A Nanobody Against a CarD-like Domain: A Case Study in Recognition

The target is a CarD-like/TRCF RNAP-interacting domain-containing protein from Gemmatimonadota; the sequence shown may be one domain of it. The binder is a nanobody. Structures and binding verdicts alike are computed, not measured.

Target sequence: MKILREGDRGYALAPERGRVEIVYEYRTVELEKSKAMVSNVLVGVDTETGDVLTVPAQSTPKLKAAREAKKREVMSVRMPRELDDVLHLVADRYRVAPRQFAPAVIRYYLTLACANGDVAQRLRTLSKTRLATGRCQKALRLRIQRELVVWLRDIAVATEGATKSDMVRGAIVAAKEDVLDGRARERQRQLEAIARAV

Starting nanobody: EVQLVESGGGLVQAGGSLRLSCAASGRTFSDFTMGWFRQAPGKERTFVARISSGGSLTYYADSVKGRFTISRDNAKNTVYLQMNSLKPEDTAIYYCAAKLTDSGGRNTTYWGQGTQVTVSS

Predicted complex (target, then binder):
């Protein structure tokens, strides 16, 4: 599949004008039903009018994902830079970009902890290790499901001292232990399947 | 919706310069490709210049290449047209335009009210 670049030229059919020359530009596109704005969509346009005449195949998955997107909330935590390094090492192990994979890794462990109190306790314990308690100089912004955000809020109420930061930092240390230290083959297989889906 | 307000037009002698501004409000400015068109008395509205939503690509009519420069400041929600080496044939009402597209391929154009530019010989 050839990947088009901003500024590439091509041709498209225009109503009542036939075949016309176009240029490919990144645009924001409004979804018809939700009216949500999808930024950074490559489209083929008439050079003078800016009318979009075609949407190339490389842009279709982004629009499809936007139509199917679930409502998510942004969660922000601060962490030691060493934990950011762990996230990069884990993503590298699976040959995926850390920007796309780090939220999935964290969501995986939070989901396990939500379903199993022993896992939640493991994450809390790991959040107190030296790796997780250094100077928290790195901000981490995650888009996670609303259900997990609500659960994290409830844990803070139900357990003294447990915070959303504790659970996130603990999850990253758990990924280090399971993946980088090689301690859990089943979780490694589950993370590999998640990596293939990102 | 989108409101577009042009300013900066006026009377200028041939060889002179003017800078047109178009302030946008109502929706996020960076979502739009922006353009300038002009209409001389008794003539159809014609393309002058267009700039992509990110500002990285610009397009000009052959009659203004090298003399006019389109730019945008997304922080100020404003598009500009710097017009240098003006000629009497540049005399026209200049219109700012913004274009938005939906996922079904429908293109919507928003127009400003226009600003008069008159170039005397």
């Amino acid at each position: 599949m050839k990947i088009l670049r901003e500024g590439d030229r091509g041709y498209a059919l225009a109503p009542e004008r036939g075949r016309v020359e176009i240029v490919y530009e990144y645009r924001t596109v409004e979804l018809e039903k939700s009216k949500a704005m999808v930024s950074n969509v490559l489209v083929g346009v008439d050079t003078e009018t800016g009318d979009v005449l075609t949407v190339p195949a490389q842009s279709t998955p982004k629009l499809k994902a936007a139509r199917e997107a679930k409502k998510r909330e942004v969660m922000s935590v601060r962490m030691p830079r060493e934990l950011d390094d762990v996230l990069h090492l884990v993503a590298d192990r699976y040959r995926v970009a850390p920007r796309q994979f780090a939220p999935a890794v964290i969501r995986y462990y939070l989901t396990l902890a939500c379903a199993n109190g022993d896992v939640a306790q493991r994450l809390r314990t790991l959040s107190k290790t030296r790796l997780a308690t250094g100077r928290c100089q790195k901000a981490l912004r995650l888009r996670i499901q609303r259900e997990l955000v609500v659960w994290l809020r409830d844990i803070a109420v139900a357990t003294e001292g447990a915070t959303k930061s504790d659970m996130v930092r603990g999850a990253i240390v758990a990924a280090k232990e399971d993946v980088l230290d090689g301690r859990a083959r089943e979780r490694q297989r589950q993370l590999e399947a998640i990596a293939r889906a990102v | 919706e989108v409101q577009l307000v042009e300013s900066g037009g006026g009377l200028v002698q041939a060889g002179g310069s003017l800078r047109l501004s178009c302030a946008a409000s109502g929706r996020t400015f960076s979502d739009f490709t922006m353009g300038w068109f002009r209409q001389a008395p008794g003539k159809e509205r014609t393309f002058v210049a267009r700039i992509s939503s990110g500002g990285s690509l610009t397009y000009y009519a052959d009659s203004v290449k090298g003399r006019f420069t389109i730019s945008r400041d997304n922080a100020k929600n404003t598009v500009y047209l710097q017009m240098n080496s003006l000629k009497p044939e540049d005399t026209a009402i200049y219109y700012c335009a913004a274009k938005l597209t939906d996922s079904g391929g429908r293109n919507t154009t928003y127009w400003g009210q226009g600003t008069q530019v008159t170039v005397s010989s």

Numbering is sequential along each chain, not an antibody scheme. The target site is built mainly from strand residues, notably V23 to L31, K35 and M37, and from the loop D46 to V52 with V55. It mixes acidic residues (E6, E25, E30, E32, D51), the basic R27 and K35, and a nonpolar group (V29, V52, V55). In the starting model, binder R50 forms a salt bridge with target E25, binder K99 with target D51, and binder R27 with target E30. Each mutant below is built on the best design so far and replaces it only if favored.

1. The mutant carries one substitution, S52W, in CDR2. S52 is small and only grazes the target's E25. The mutant is predicted to strongly destabilize the complex, so the starting design stays the best design so far. The model settles on no reliable pose, and the contacts of W52 cannot be read. Tryptophan is probably too bulky for this spot.

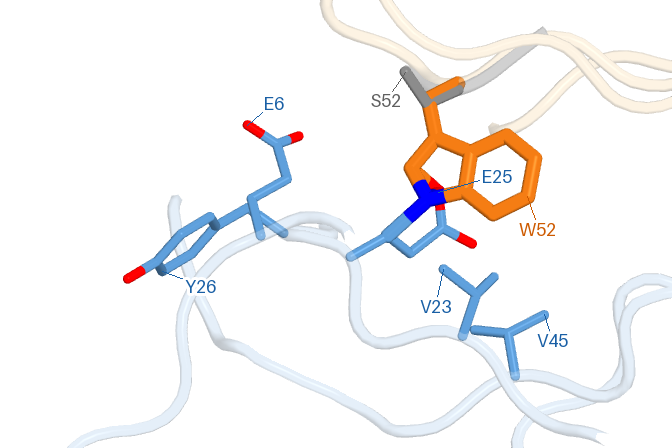
Close-up of S52W, with the old side chain in gray, the new one in orange, and target residues E6, V23, E25, Y26 and V45 in blue. Only one of the repeated predictions is pictured each time, with dashes for its possible hydrogen bonds; the text goes by what most predictions agree on, which may be fewer bonds.

2. K99F/L100T changes CDR3. K99 forms a salt bridge with target D51, packs against G50 and D51, and uses its backbone to hydrogen-bond target R27. L100 lightly touches target R27, T28, E30 and M37. The calculation strongly disfavors this mutant, and the starting design is kept. Again the pose is unreliable. Phenylalanine cannot replace lysine's charge opposite D51, a likely contributor, though the two substitutions are not separated.

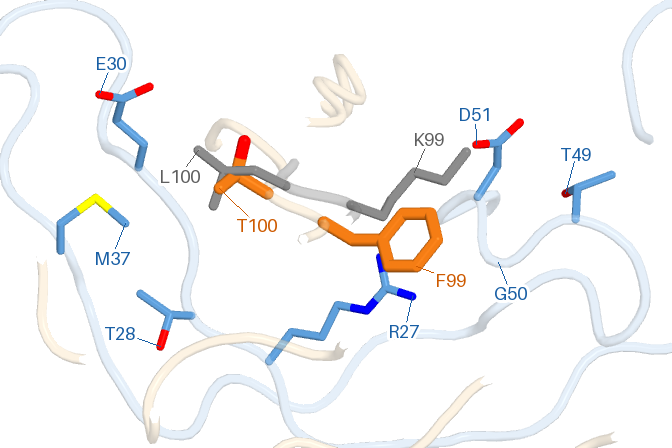
Close-up of K99F and L100T with target residues R27, T28, E30, M37, T49, G50 and D51.

3. S52R/S56P/D102G spans CDR2 and CDR3. S52 grazes target E25, S56 hydrogen-bonds target E6, and D102 packs against target E30 and E32, with its negative charge close to that of E32. The complex is predicted to be strongly destabilized, and the starting design stands. With no dependable pose, the three substitutions cannot be judged singly. Proline does lack the hydroxyl that serine offers E6, which may matter.

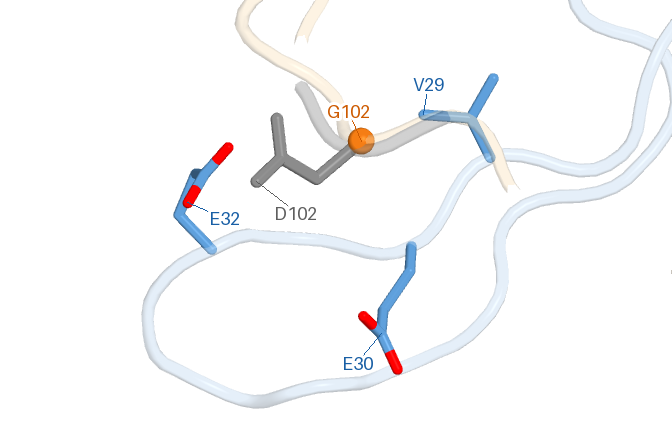
Close-up of D102G with target residues V29, E30 and E32.

4. T101F/D102V alters neighbors in CDR3. T101 hydrogen-bonds target R27, pairs backbone to backbone with E30, and packs on V52; D102 still sits beside E30 and E32. This mutant is predicted to stabilize the complex and becomes the best design so far. F101 packs on target V29, V52 and V55 and keeps the backbone pairing, while V102 still packs on E30 and E32. L100 now packs on E30, although R106 comes near the like-charged K35 and K99 no longer packs on D51. Nonpolar side chains probably suit the valines and end the repulsion from E32, but the two shares are unknown.

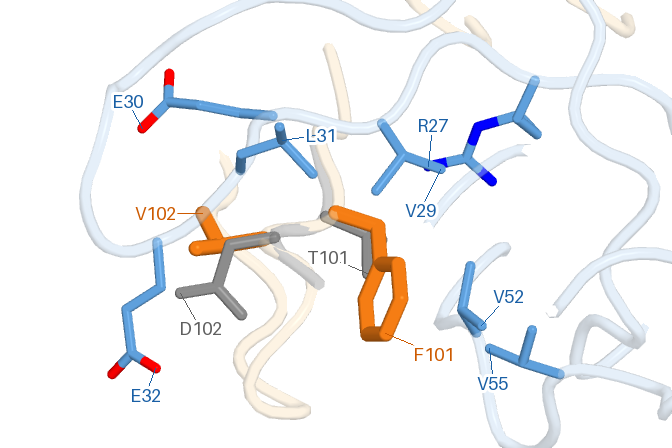
Close-up of T101F and D102V with target residues R27, V29, E30, L31, E32, V52 and V55.

5. D31L/K99L/F101V touches CDR1 and CDR3. D31 hydrogen-bonds target T28 and packs on T28 and M37. K99 keeps its salt bridge with D51 and also hydrogen-bonds the backbone of target T49, while F101 covers the three valines. The calculation strongly disfavors the mutant, which is set aside. No trustworthy pose emerges. Losing lysine's charge opposite D51 is one plausible cause among three substitutions.

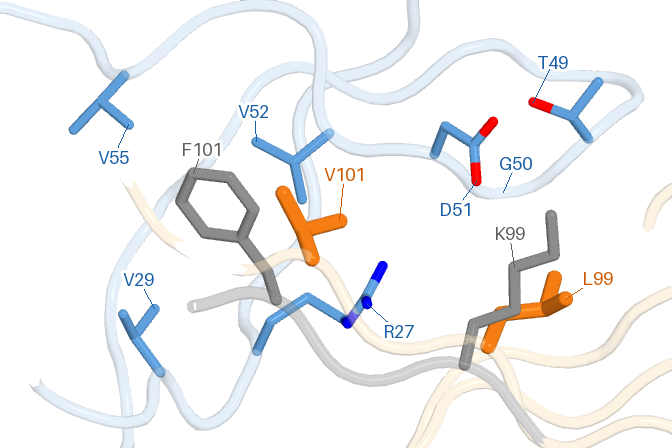
Close-up of F101V and K99L, laid onto the earlier design's pose, with target residues R27, V29, T49, G50, D51, V52 and V55.

6. T33S is a lone substitution in CDR1, where T33 packs on target R27. It is favored by the calculation and is carried forward. S33 packs on the same arginine, so the listed contacts do not explain the gain. The only chemical difference is one methyl group, whose removal may ease the fit.

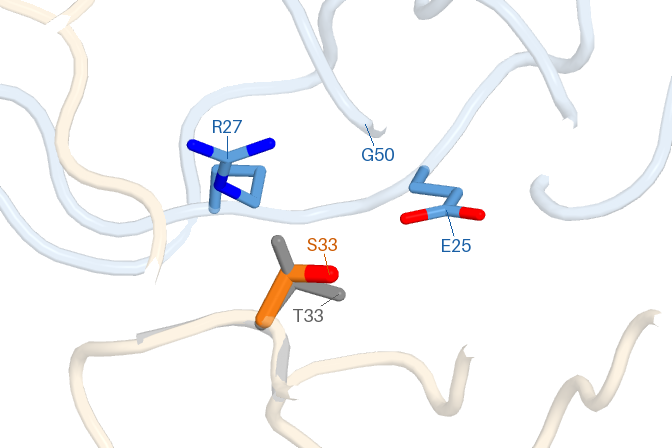
Close-up of T33S with target residues E25, R27 and G50.

7. S53L/L100G/F101Y joins CDR2 and CDR3 changes. The S53 side chain hydrogen-bonds the backbone of target Y26, L100 packs on E30, and F101 lies on V29, V52 and V55. The mutant is predicted to stabilize the complex and becomes the best design so far. L53 now packs on target R27 and T28, G100 only skims R27, and Y101 keeps V29, V52 and its backbone pairing with E30 but not V55. K99 packs on D51 again, while binder R50 lies near the like-charged target R27. Leucine's nonpolar surface may repay the lost hydrogen bond, though no substitution is isolated.

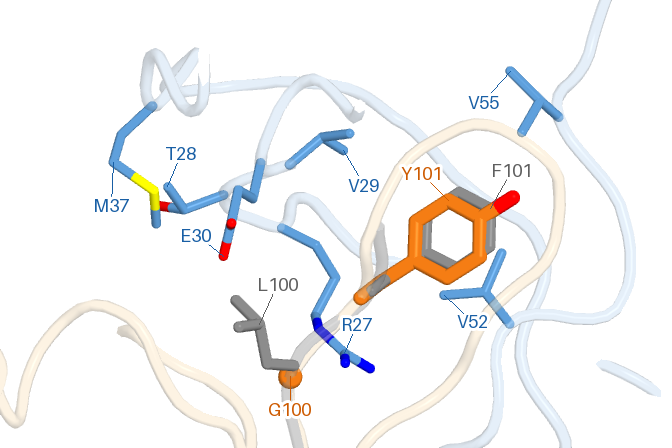
Close-up of F101Y and L100G with target residues R27, T28, V29, E30, M37, V52 and V55.

8. R50S/S56D/Y101I starts from a CDR2 arginine that forms a salt bridge with target E25, hydrogen-bonds the backbone of T47, and packs on T47 and G50. S56 hydrogen-bonds E6, and Y101 packs on V29 and V52. The complex is predicted to be strongly destabilized, and the best design so far is unchanged. S50 has no steady contact, D56 faces E6 with like charge, and L57 and Y59 stop packing on E25. K99's backbone bond to target R27 also goes. I101 keeps the contacts of Y101, so the fault more likely lies with the altered charges in CDR2.

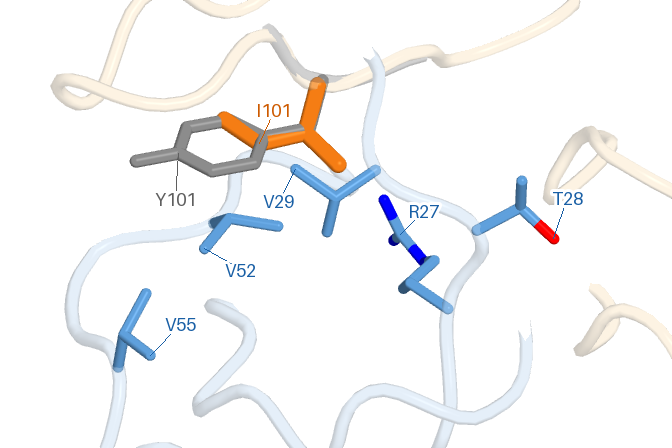
Close-up of Y101I with target residues R27, T28, V29, V52 and V55.

9. R50N/S56W revisits the same CDR2 positions, with R50 bridging target E25 and S56 bonded to E6. The calculation disfavors it, and it is not carried forward. N50 keeps a hydrogen bond to E25 but no salt bridge, and W56 merely skims E6. S33 gains a hydrogen bond to E25, F37 packs on T49 and Y101 on V55, yet D31 loses its bond to T28, Y59 its packing on E25, and K99 its backbone bond to target R27. Asparagine's lack of charge is a likely weakness beside E25.

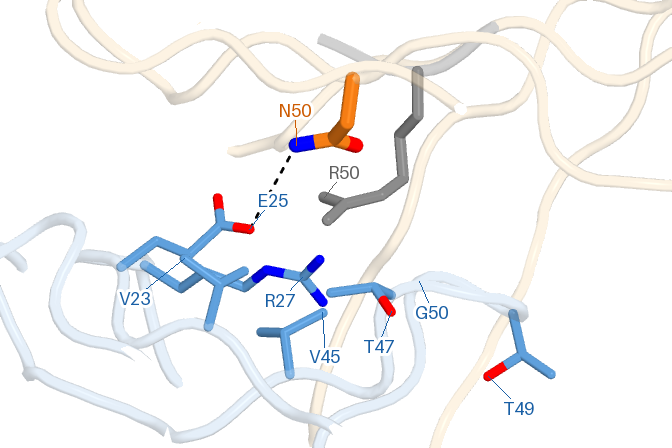
Close-up of R50N with target residues V23, E25, R27, V45, T47, T49 and G50.

10. S33T/K99N/Y101V alters a serine packed on target R27, the lysine bridging D51, and the tyrosine on V29 and V52. It is predicted to destabilize the complex, so the earlier design remains. T33 only skims R27 and G50. N99 hydrogen-bonds R27, D51 and the backbone of T49, but has no salt bridge. V101 reaches only V29 and loses the backbone pairing with E30; D31 also leaves M37, and V102 leaves E32. Valine is probably too small to cover what tyrosine covers.

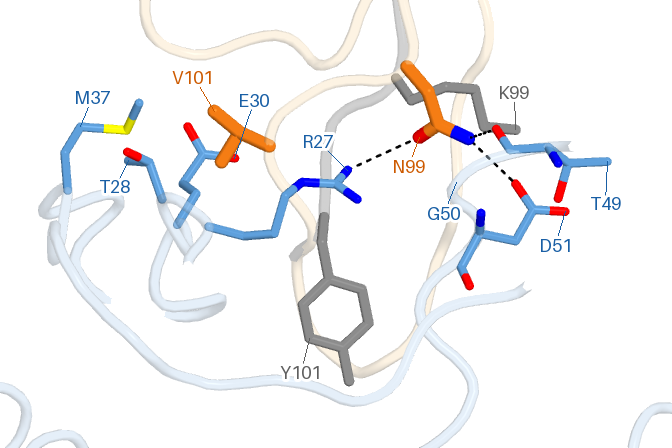
Close-up of K99N and Y101V with target residues R27, T28, E30, M37, T49, G50 and D51.

11. L57F/Y101W enlarges two side chains. L57 packs on target E6, G7 and E25; Y101 packs on V29 and V52. The mutant is strongly disfavored by the calculation and dropped. F57 loses E25, while W101 keeps the tyrosine's contacts and adds V55. Elsewhere, S56 loses its hydrogen bond to E6 and S103 its bond to the backbone of E32. The added bulk may disturb these neighbors, but which substitution is responsible is unclear.

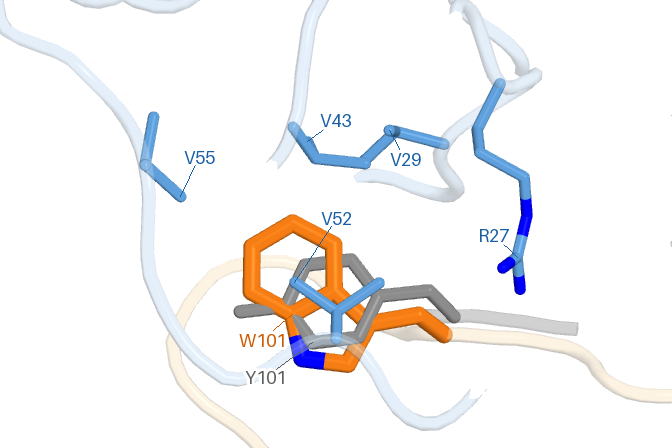
Close-up of Y101W with target residues R27, V29, V43, V52 and V55.

12. R50Y/K99F/G100D replaces the arginine bridging target E25, the lysine bridging D51, and a glycine that skims R27. A large destabilization is predicted, and the best design so far holds. The pose is too uncertain to read. Removing both positive charges from an acidic site is a likely cause, though the aspartate is not tested apart.

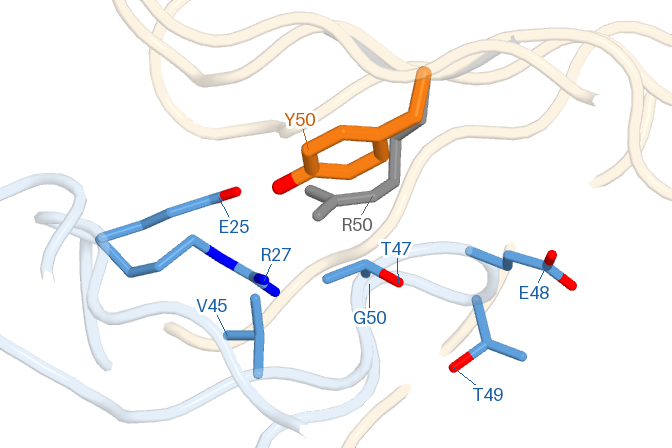
Close-up of R50Y, laid onto the earlier design's pose, with target residues E25, R27, V45, T47, E48, T49 and G50.

13. S33N/V102W pairs CDR1 with CDR3. S33 packs on target R27, and V102 on E30 and E32. The calculation strongly disfavors the mutant, which is not kept. N33 gains a hydrogen bond to E25. W102 packs on V29, V52 and V55 and pairs its backbone with E30, while Y101 turns up against T28 and M37. S103 gains a bond to E30, but binder R27 loses its salt bridge with E30, D31 its packing on M37, and K99 its backbone bond to target R27. Tryptophan's size may have displaced the loop.

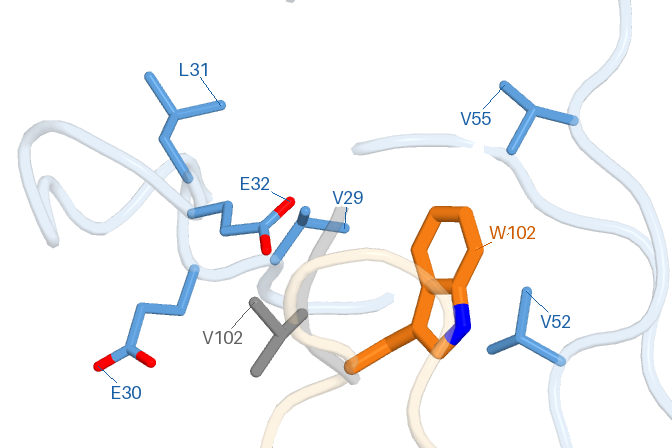
Close-up of V102W with target residues V29, E30, L31, E32, V52 and V55.

14. S56N/K99Y again alters the serine bonded to target E6 and the lysine bridging D51. It is predicted to destabilize the complex, and the previous design is retained. N56 keeps its bond to E6. Y99 packs on T49 and G50 but loses the salt bridge and the backbone bond to target R27. Binder R27 gains packing on M37, L53 on Y26 and Y101 on V55; D31 leaves M37, and Y59 loses E25. The uncharged tyrosine probably serves D51 less well.

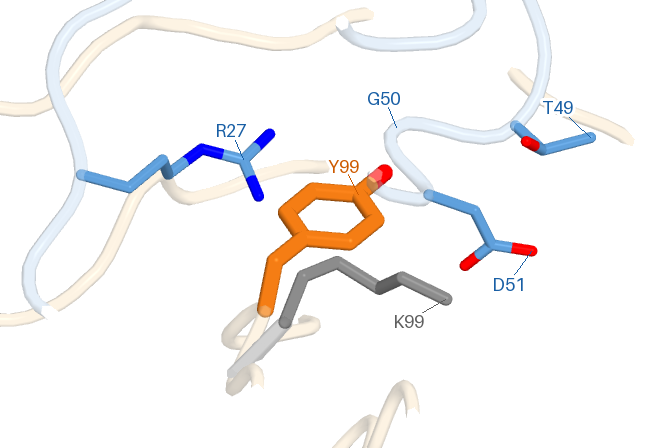
Close-up of K99Y with target residues R27, T49, G50 and D51.

15. S52V/N107V swaps two polar residues for valine. S52 grazes target E25; N107 packs on D51, and its side chain hydrogen-bonds the backbone of V52. The complex is predicted to be strongly destabilized, so nothing changes in the best design so far. Binder V52 packs on E25, but L57 and Y59 lose that glutamate. V107 still packs on D51 without the hydrogen bond, which valine cannot make. Y101 gains V55. The missing bond may contribute, but the pair is not separated.

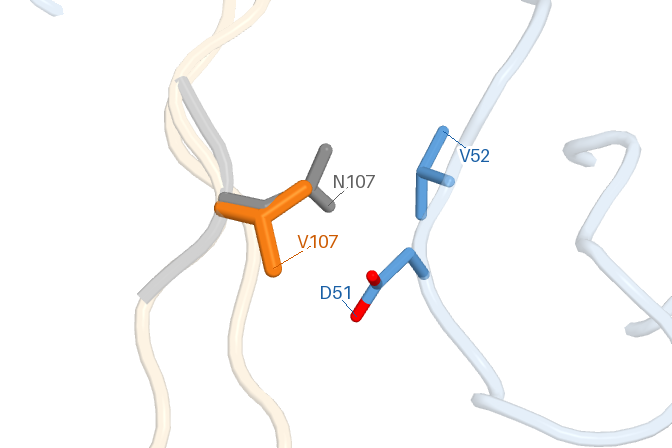
Close-up of N107V with target residues D51 and V52.

16. L53F/L57V reshapes CDR2, where L53 packs on target R27 and T28, and L57 on E6, G7 and E25. The mutant is strongly disfavored by the calculation and is not adopted. F53 only skims Y26, and V57 retains E6 alone. S52 now packs on E25 and binder R50 moves away from target R27, but binder R27 loses its salt bridge with E30 and Y59 its hydrogen bond to E25. Valine, shorter than leucine, probably reaches too little of the target.

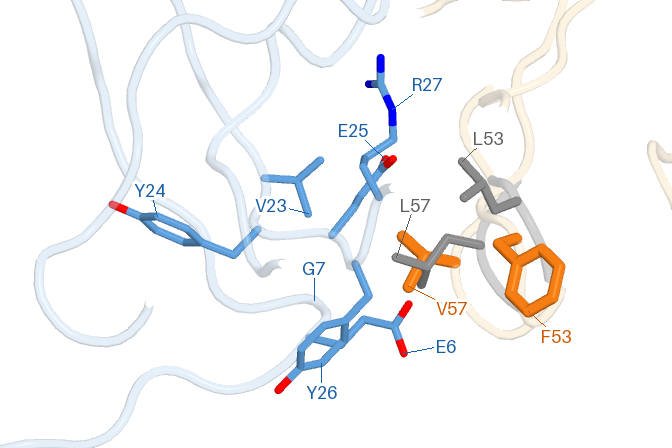
Close-up of L57V and L53F with target residues E6, G7, V23, Y24, E25, Y26 and R27.

The overall best is the mutant from trial 7. It differs from the start by T33S/S53L/L100G/T101Y/D102V and is predicted to bind far better.

Final nanobody: EVQLVESGGGLVQAGGSLRLSCAASGRTFSDFSMGWFRQAPGKERTFVARISLGGSLTYYADSVKGRFTISRDNAKNTVYLQMNSLKPEDTAIYYCAAKGYVSGGRNTTYWGQGTQVTVSS

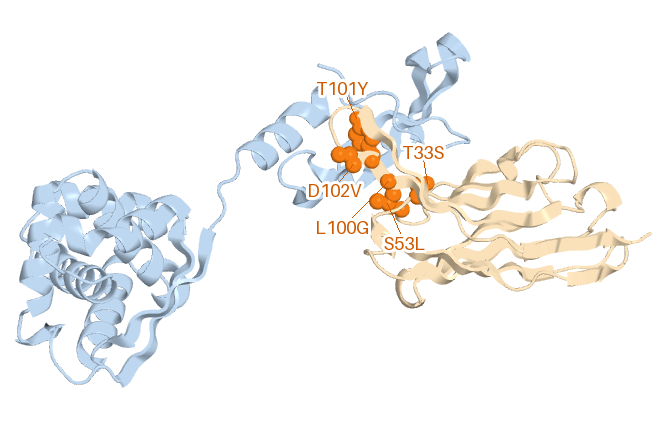
The whole final complex, with the target in pale blue, the binder in pale orange, and the side chains that differ from the start as orange spheres.

What this target wants from a binder, as the predictions see it, begins with charge. They favor arginine at 50 facing target E25 and lysine at 99 facing D51; every replacement tried at either position lost, though always alongside other substitutions. At 101 they favor a large aromatic, F or Y, over target V29 and V52, with the backbone paired to E30. V, I and W there appear only in losing mutants, again in company. At 102, valine beside E30 and E32 looks better than aspartate, and tryptophan too large.

Small residues suit two places. Serine beats threonine at 33 on its own, and tryptophan alone at 52 is strongly disfavored. Leucine is the favored choice at 53, over target R27 and T28, and at 57, over E6, G7 and E25. Serine at 56 and asparagine at 107 are best kept for their hydrogen bonds, although N56 keeps its bond in a losing mutant. The predictions advise against acidic side chains near E6 or E32, bulk at 52, and the loss of positive charge opposite E25 or D51.